# Side-chain swaps in a minibinder against a DUF1579 domain-containing protein

Target sequence: MTILRALALSLALSVPTAAQVPPSPASRAAGVTQLNTSFHGRWVGQLEYRDFQTNAQTFLPTWLAMTPSADGNAVTLDYIYDDGPAKTVRERETLAFTVASAGGMTASVTSDRDHTSETYAVAGLEEFRKLGRGVLTLTGPGRENDKPVDVRITLTMRRNLFTWRKETRPSGGTEEFKFRDAYTFTRSEPPAL

Starting 63-residue binder: MSEEQEKREKEYLSKLLKLYVYADQHGMTKTAQEIRAAYIAVLAGRAEPDPEKLKELEEKLKQ

A model of the two together, with the target as the first chain:
Amino acid sequence: MTILRALALSLALSVPTAAQVPPSPASRAAGVTQLNTSFHGRWVGQLEYRDFQTNAQTFLPTWLAMTPSADGNAVTLDYIYDDGPAKTVRERETLAFTVASAGGMTASVTSDRDHTSETYAVAGLEEFRKLGRGVLTLTGPGRENDKPVDVRITLTMRRNLFTWRKETRPSGGTEEFKFRDAYTFTRSEPPAL
Amino acid sequence: MSEEQEKREKEYLSKLLKLYVYADQHGMTKTAQEIRAAYIAVLAGRAEPDPEKLKELEEKLKQ
């Protein structure tokens, strides 16, 4: 089993932030989530996961490039994994935020490989909007081995720390959330003051 | 690199990242920068895993 099949990476869908013309560039600089303030540049770190077949804790060195959209409400995540000698695996995901019809915020995570998307309710955005930093909690339905699950993602963004921790449980909410995978990244450039 | 050597390097890097998260989240900026520098050096192949360095960094986090 490849690392990609055992990880939450297979849970995202692809929604390219392709070449749609944004309205005014000036109005887009202050987007609702201000992702362009922090979600940019190059990062290094690791993916932690449990191997699906052996249940062993595994760590995979990972590089990440973040490209925010002009309106600051989406970011393209280009992952590069070190999957052994002479084997480099590349993945692209898009994290995008939109205002739900009920007035709340939703986040979608899409994967180019799987052409799939999962959508989550967002908590913690009020503090996040001020600096493009803080802690967000994303919750919603997902799939795991073709079975429905409840998903909880905790995202932390600080000046030089980005983490993304995914937990799941069988749909219905009766069990405790269990760890599935986590990214931990620091910027690959010298630290900013 | 042998499979055993690769495993040791991955474990060392993982431990450094855990220390980095702790230092950064507790506002220990200077120590966080030291851990990050050590992490990047090993990742780039400019240094080898160093258990004594890891222990020194752990002690600094107890400050």

The site lay across the target's strands and adjoining loops, taking in Val44, Phe59, Pro61, Trp63, Asp82, Arg158, Leu161 and Thr186. The binder faced it with its first two helices. All structures and effects on binding were computed, not measured. Each variant was made from, and compared with, the current lead, meaning the best design up to that point.

## Leu43Met

Relative to the starting design, Leu43Met was predicted to strongly favor complex formation. Leu43, on binder helix 2, had rested against target Val44 and Trp63, and methionine also reached Pro61. Its longer, unbranched chain probably fitted this hydrophobic patch better. Binder Leu13 and Ile40 gained contacts with target Pro61 and Ser188, respectively. This variant became the current lead.

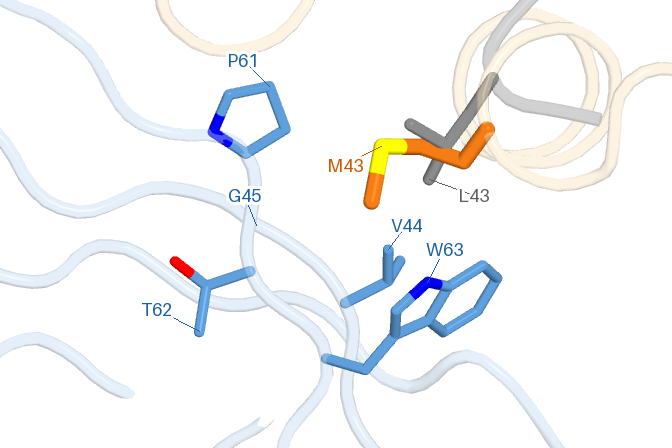
Leu43Met, with the old side chain gray, the new one orange, and target Val44, Gly45, Pro61, Thr62 and Trp63 blue. Only one of the repeated predictions is pictured each time, with dashes for its possible hydrogen bonds; only those that persist from model to model count as bonds in the text.

## Lys15Asp

Lys15Asp was a probable wash for predicted binding. Neither side chain at this helix 1 position touched the target steadily. A salt bridge appeared between binder Lys10 and target Asp83 without evident benefit, and the swap was not kept.

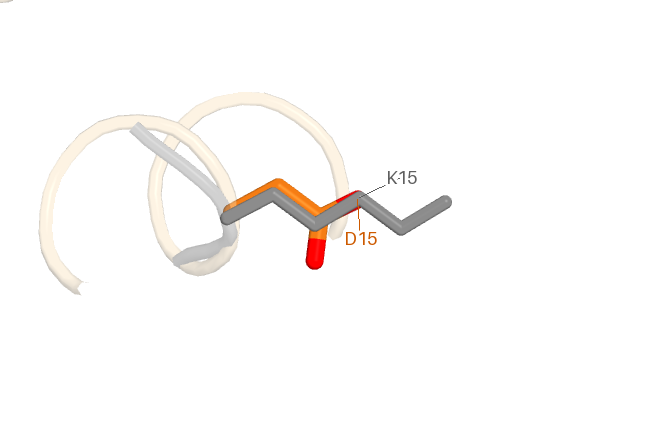
Lys15Asp, with no target residue near enough to draw.

## Ser14Val + Lys15Asp + Tyr20Phe + Gln25Leu

Ser14Val + Lys15Asp + Tyr20Phe + Gln25Leu was predicted to be affinity-enhancing. On binder helix 1, Val14 retained contact with target Phe59, while Asp15 stayed off the interface. Phe20 gave up tyrosine's hydrogen bonds to target Asn160 and Thr186 but lay against both and Leu161. Leu25 settled against target Arg158 and Leu161, which glutamine had only grazed. Better nonpolar packing may explain the gain, though no single swap could be credited. All four were carried forward.

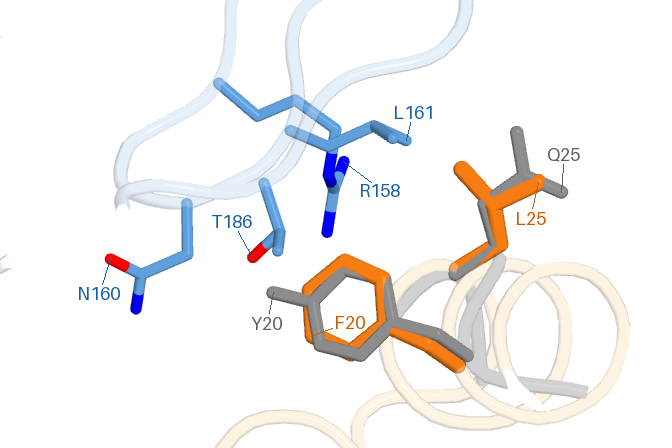
Tyr20Phe and Gln25Leu beside target Arg158, Asn160, Leu161 and Thr186.

## Ile40Val

If tested, Ile40Val was expected to come out level with the current lead. Both side chains on binder helix 2 touched target Ser188, suggesting that isoleucine's extra carbon added little. The lead kept Ile40.

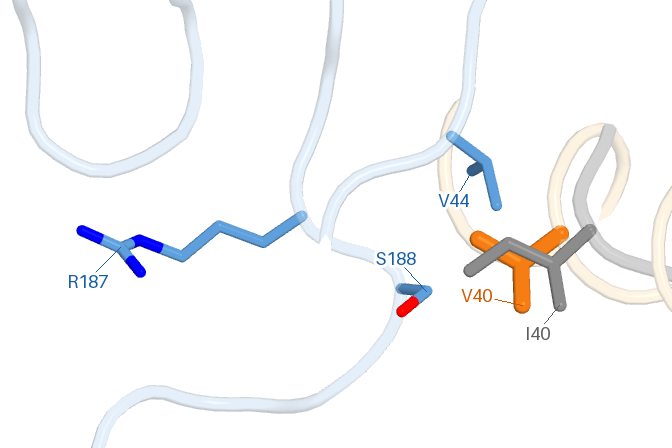
Ile40Val near target Val44, Arg187 and Ser188.

## Glu6Lys + Leu17Lys + Asp24Ser + Leu25Ala

Glu6Lys + Leu17Lys + Asp24Ser + Leu25Ala was predicted to strongly disfavor complex formation, and the binder could not be placed reliably. In the lead, Leu17 covered target Gly45, Gln46 and Thr184, where a lysine charge might be costly to bury. The swaps also removed the carboxylate paired with target Arg158 and shortened the side chain against target Leu161.

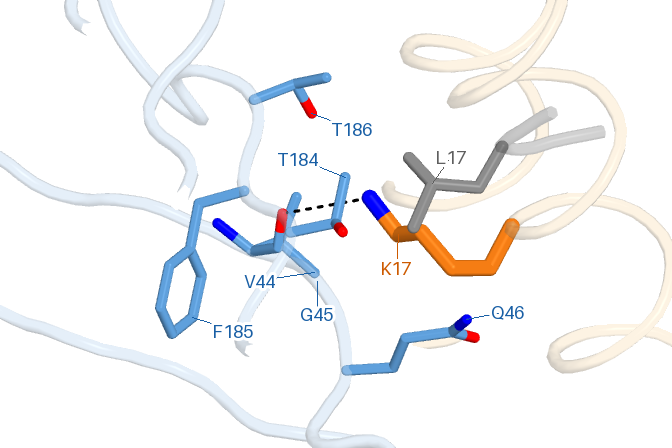
Leu17Lys with nearby target residues, including Gly45, Gln46 and Thr184.

## Lys10Ile + Asp24Pro + Tyr39Thr + Met43Val

Lys10Ile + Asp24Pro + Tyr39Thr + Met43Val was a probable large impairment of modelled binding. No dependable bound structure emerged. Binder Lys10 and Tyr39 had hydrogen-bonded to the target backbone at Phe59 and Gly45, respectively. Loss of those bonds, a shorter side chain at binder position 43 and a proline within helix 1 could each have contributed.

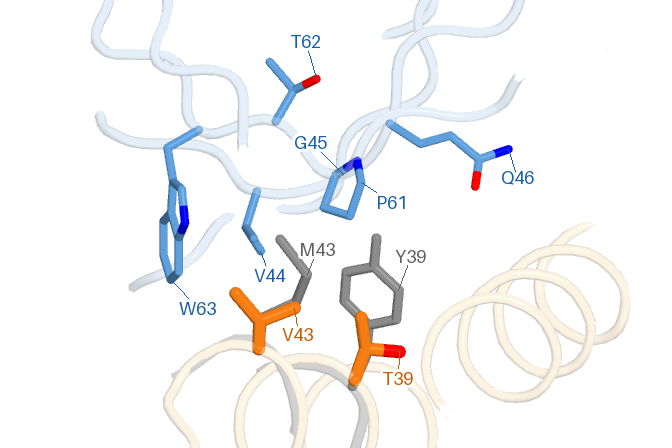
Met43Val and Tyr39Thr laid onto the earlier design's pose, near target Val44, Gly45, Pro61 and Trp63.

## Lys10Phe + Val14Thr + Val21Ser + Tyr39Leu

Lys10Phe + Val14Thr + Val21Ser + Tyr39Leu was predicted to be sharply affinity-lowering, and its placement was uncertain. Binder Val14 and Val21 had met target Phe59 and Leu161, hydrophobic partners that may suit hydroxyl groups less well. The new side chains at binder positions 10 and 39 also lacked hydrogen-bond donors.

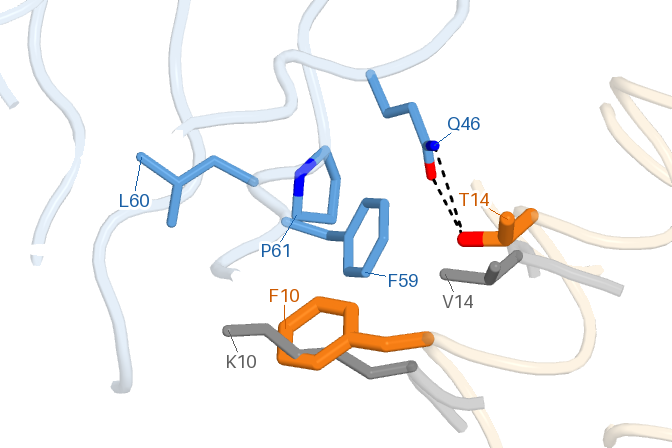
Lys10Phe and Val14Thr near target Gln46, Phe59, Leu60 and Pro61.

## Tyr39Ala + Met43Leu

Tyr39Ala + Met43Leu was expected to fall far behind the current lead. Binder Tyr39 had lain over target Val44 and Gly45 and bonded to the latter's backbone, whereas alanine made no lasting contact. Leu43 fell short of target Pro61, although binder Leu13 now touched it. Contacts with target Thr184 and Ser188 also lapsed. Because one swap undid an earlier gain, the loss could not be assigned to alanine alone.

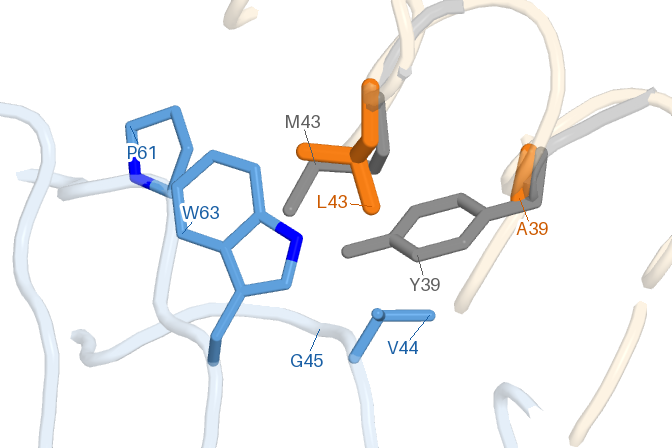
Met43Leu and Tyr39Ala near target Val44, Gly45, Pro61 and Trp63, with the old binder laid onto the new pose.

## Glu6Asp + Phe20Tyr + Val21Ala + Leu25Glu

Relative to the current lead, Glu6Asp + Phe20Tyr + Val21Ala + Leu25Glu was computed to strongly disfavor complex formation. Its binding mode was unresolved. Binder Phe20, Val21 and Leu25 had all gathered around target Leu161, so making this cluster more polar and trimming its valine was a plausible cause.

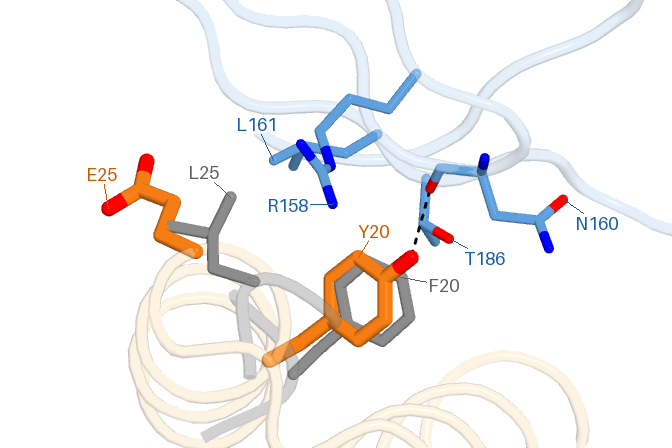
Phe20Tyr and Leu25Glu beside target Arg158, Asn160, Leu161 and Thr186.

## Val14Phe + Phe20Asp + Gln33Arg + Tyr39Phe

For Val14Phe + Phe20Asp + Gln33Arg + Tyr39Phe, the prediction was a large impairment, with no trustworthy placement. The swaps added bulk near target Phe59, put a charge where a ring had met target Leu161, and removed the hydroxyl bonded to target Gly45. Binder Gln33 had made no steady contact. Their effects could not be separated.

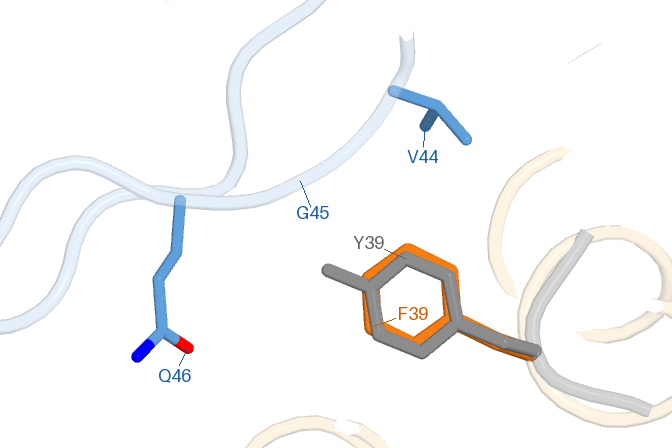
Tyr39Phe laid onto the earlier design's pose, beside target Val44, Gly45 and Gln46.

## Arg36Lys

Arg36Lys was modelled as strongly affinity-lowering. On binder helix 2, lysine preserved arginine's contact with target Thr186 and its hydrogen bond to the Arg187 backbone, and added a bond to Asn160. The contacts therefore did not explain the loss. The lead kept Arg36.

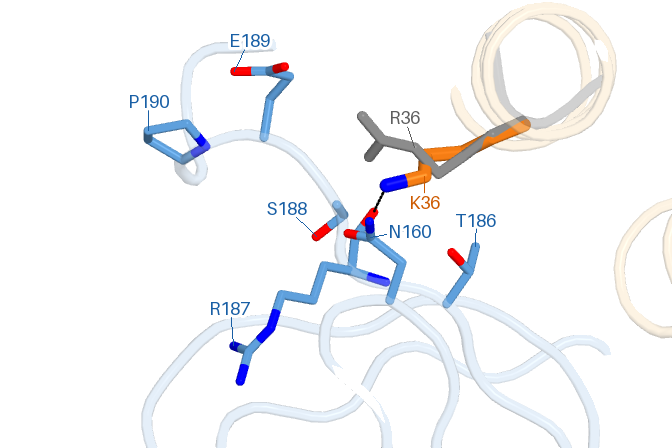
Arg36Lys with nearby target residues, including Asn160, Thr186 and Arg187.

## Val14Ser + Tyr39Phe + Ile40Val + Met43Leu

If tested, Val14Ser + Tyr39Phe + Ile40Val + Met43Leu was expected to trail the current lead. Binder Phe39 kept its packing but lost the bond to target Gly45, Val40 only brushed the target, and Leu43 missed target Pro61. A new hydrogen bond from binder Ser14 to target Gln46 apparently did not compensate.

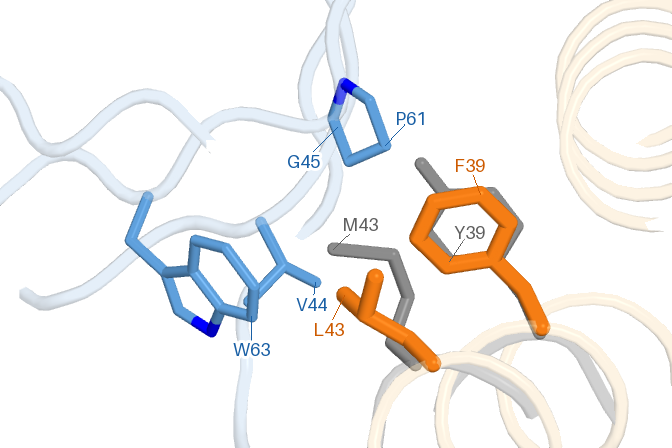
Met43Leu and Tyr39Phe near target Val44, Gly45, Pro61 and Trp63, with the old binder laid onto the new pose.

## Phe20Met + Asp24Ala + Leu25Glu + Arg36Gly

Phe20Met + Asp24Ala + Leu25Glu + Arg36Gly was predicted to strongly disfavor complex formation, and no credible complex was obtained. Alanine could not replace the salt bridge to target Arg158, nor glycine the side chain reaching target Thr186 and Arg187. Glycine may also have loosened binder helix 2.

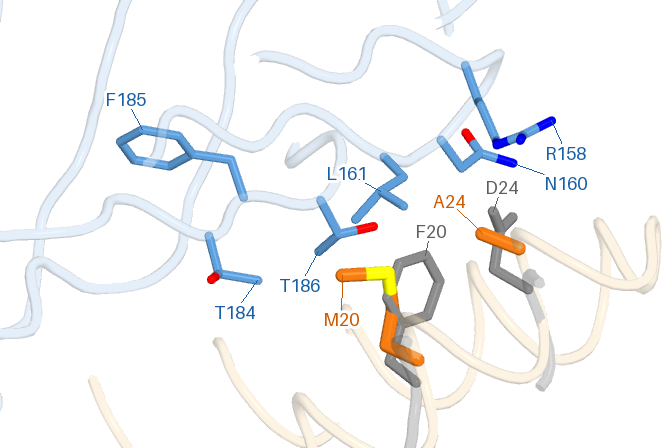
Phe20Met and Asp24Ala with nearby target residues, including Arg158, Asn160, Leu161 and Thr186.

## Glu6Arg + Ile40Val

Glu6Arg + Ile40Val was a probable improvement in computed binding. Arg6, early in binder helix 1, kept glutamate's contact with target Pro85 and added a salt bridge to Asp82. Val40 still touched target Ser188, and binder Arg36 gained contact with target Asn160. Since Ile40Val alone had been neutral, the complementary charge was the likelier cause. Both swaps entered the current lead.

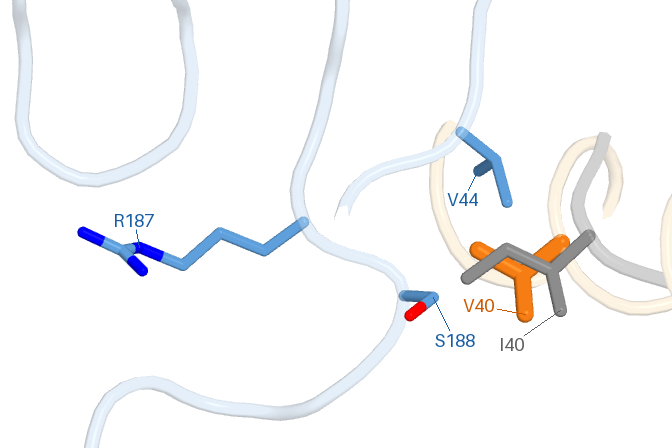
Ile40Val beside target Val44, Arg187 and Ser188.

## Tyr39Ala + Met43Leu with Arg6 and Val40

On this lead, Tyr39Ala + Met43Leu was predicted to be affinity-lowering. Again, binder Ala39 made no steady contact, Leu43 missed target Pro61, and Leu17 lost target Thr184. Binder Lys10 and Leu13 picked up contacts with target Pro61, but these apparently did not make up the difference.

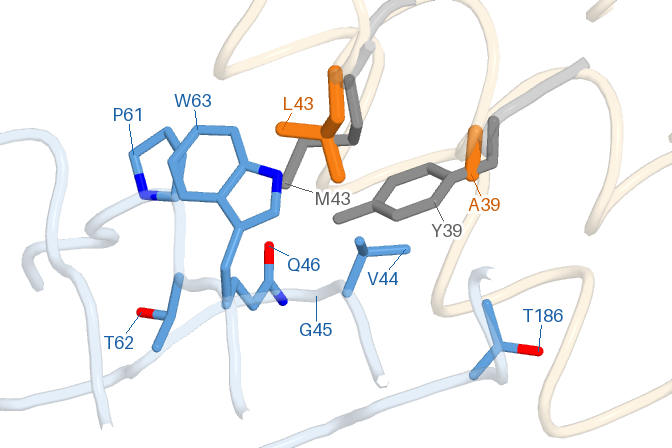
Met43Leu and Tyr39Ala with nearby target residues, including Val44, Gly45, Pro61 and Trp63.

## Lys10Glu + Phe20Glu + Met43Ala + Lys60Arg

Lys10Glu + Phe20Glu + Met43Ala + Lys60Arg was expected to come out far behind the current lead. The binder adopted a different pose. Its Glu10 left target Phe59 for Arg158, Asn160 and Leu161, its Glu20 paired with target Arg165 but sat near the like-charged Glu167, and its Ala43 met target Val135 and Arg158. Arg60, on binder helix 3, stayed clear. Losing two hydrophobic anchors may have allowed the shift.

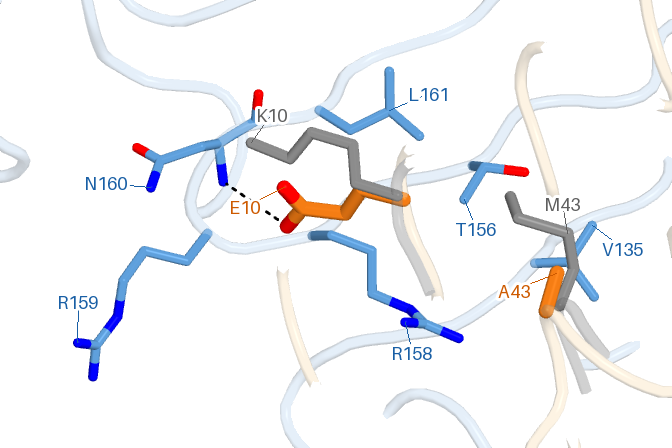
Met43Ala and Lys10Glu near target Val135, Arg158, Asn160 and Leu161, with the old binder laid onto the new pose.

## Glu3Val + Arg6Met + Asp24Gln + Met43Ile

Glu3Val + Arg6Met + Asp24Gln + Met43Ile was computed to strongly disfavor complex formation. The salt bridges to target Asp82 and Arg158 disappeared, binder Ile43 reached only target Val44, and binder Tyr39 lost its bond to target Gly45. Binder position 3 remained off the interface, so lost charge pairing and thinner packing were the likelier causes.

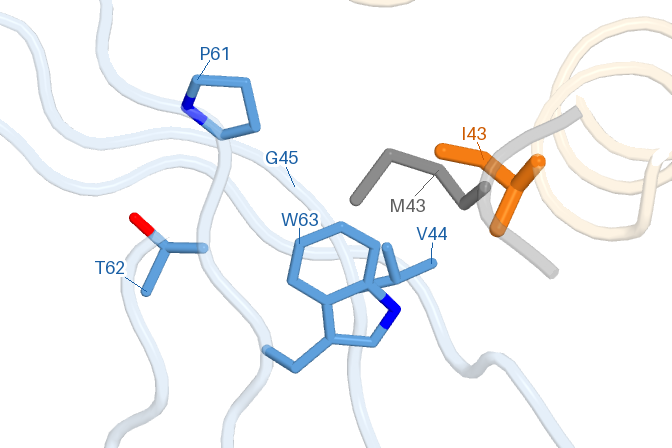
Met43Ile beside target Val44, Gly45, Pro61, Thr62 and Trp63.

## Phe20His

Phe20His was a probable wash for predicted binding. Histidine lost contact with target Asn160 and Leu161 but stayed against Thr186 and hydrogen-bonded to it, while binder Asp24 gained contact with target Leu161. These changes may have offset one another. The lead kept Phe20.

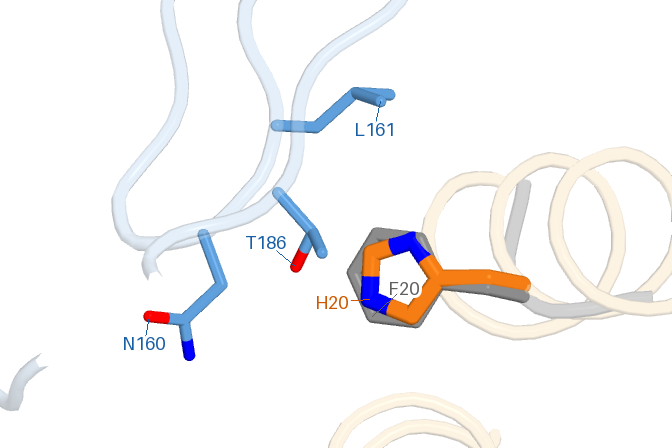
Phe20His near target Asn160, Leu161 and Thr186.

## Glu6Arg + Ser14Val + Lys15Asp + Tyr20Phe + Gln25Leu + Ile40Val + Leu43Met

The best design overall carried these seven swaps. It was predicted to bind far better than the starting design, through a confidently modelled interface.

Final binder: MSEEQRKREKEYLVDLLKLFVYADLHGMTKTAQEIRAAYVAVMAGRAEPDPEKLKELEEKLKQ

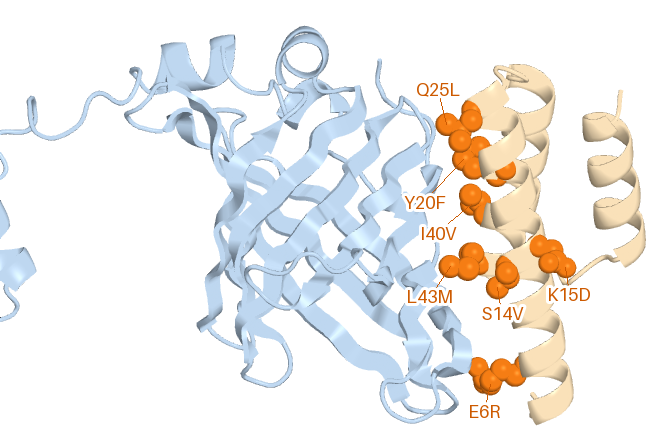
The whole final complex, with the target pale blue, the binder pale orange and side chains differing from the start as orange spheres.

On binder helix 2, the predictions favored Met43, spanning target Val44, Pro61 and Trp63, and arginine over lysine at position 36. Single swaps supported both preferences. Tyr39, bonded to the target's Gly45 backbone, also appeared worth keeping: every variant lacking it fared worse, though it was never changed alone. Position 40 accepted isoleucine or valine.

On helix 1, where the evidence came mostly from combined swaps, the predictions favored complementary charges, with Arg6 facing target Asp82 and Asp24 facing target Arg158. They also favored nonpolar side chains at binder positions 14, 17, 21 and 25, and Lys10 for its bond to the target backbone. Position 20 accepted phenylalanine or histidine, and position 15 lysine or aspartate. The combinations to avoid were those that charged or shrank the hydrophobic contact residues, or removed the salt bridges and the hydrogen bond to target Gly45.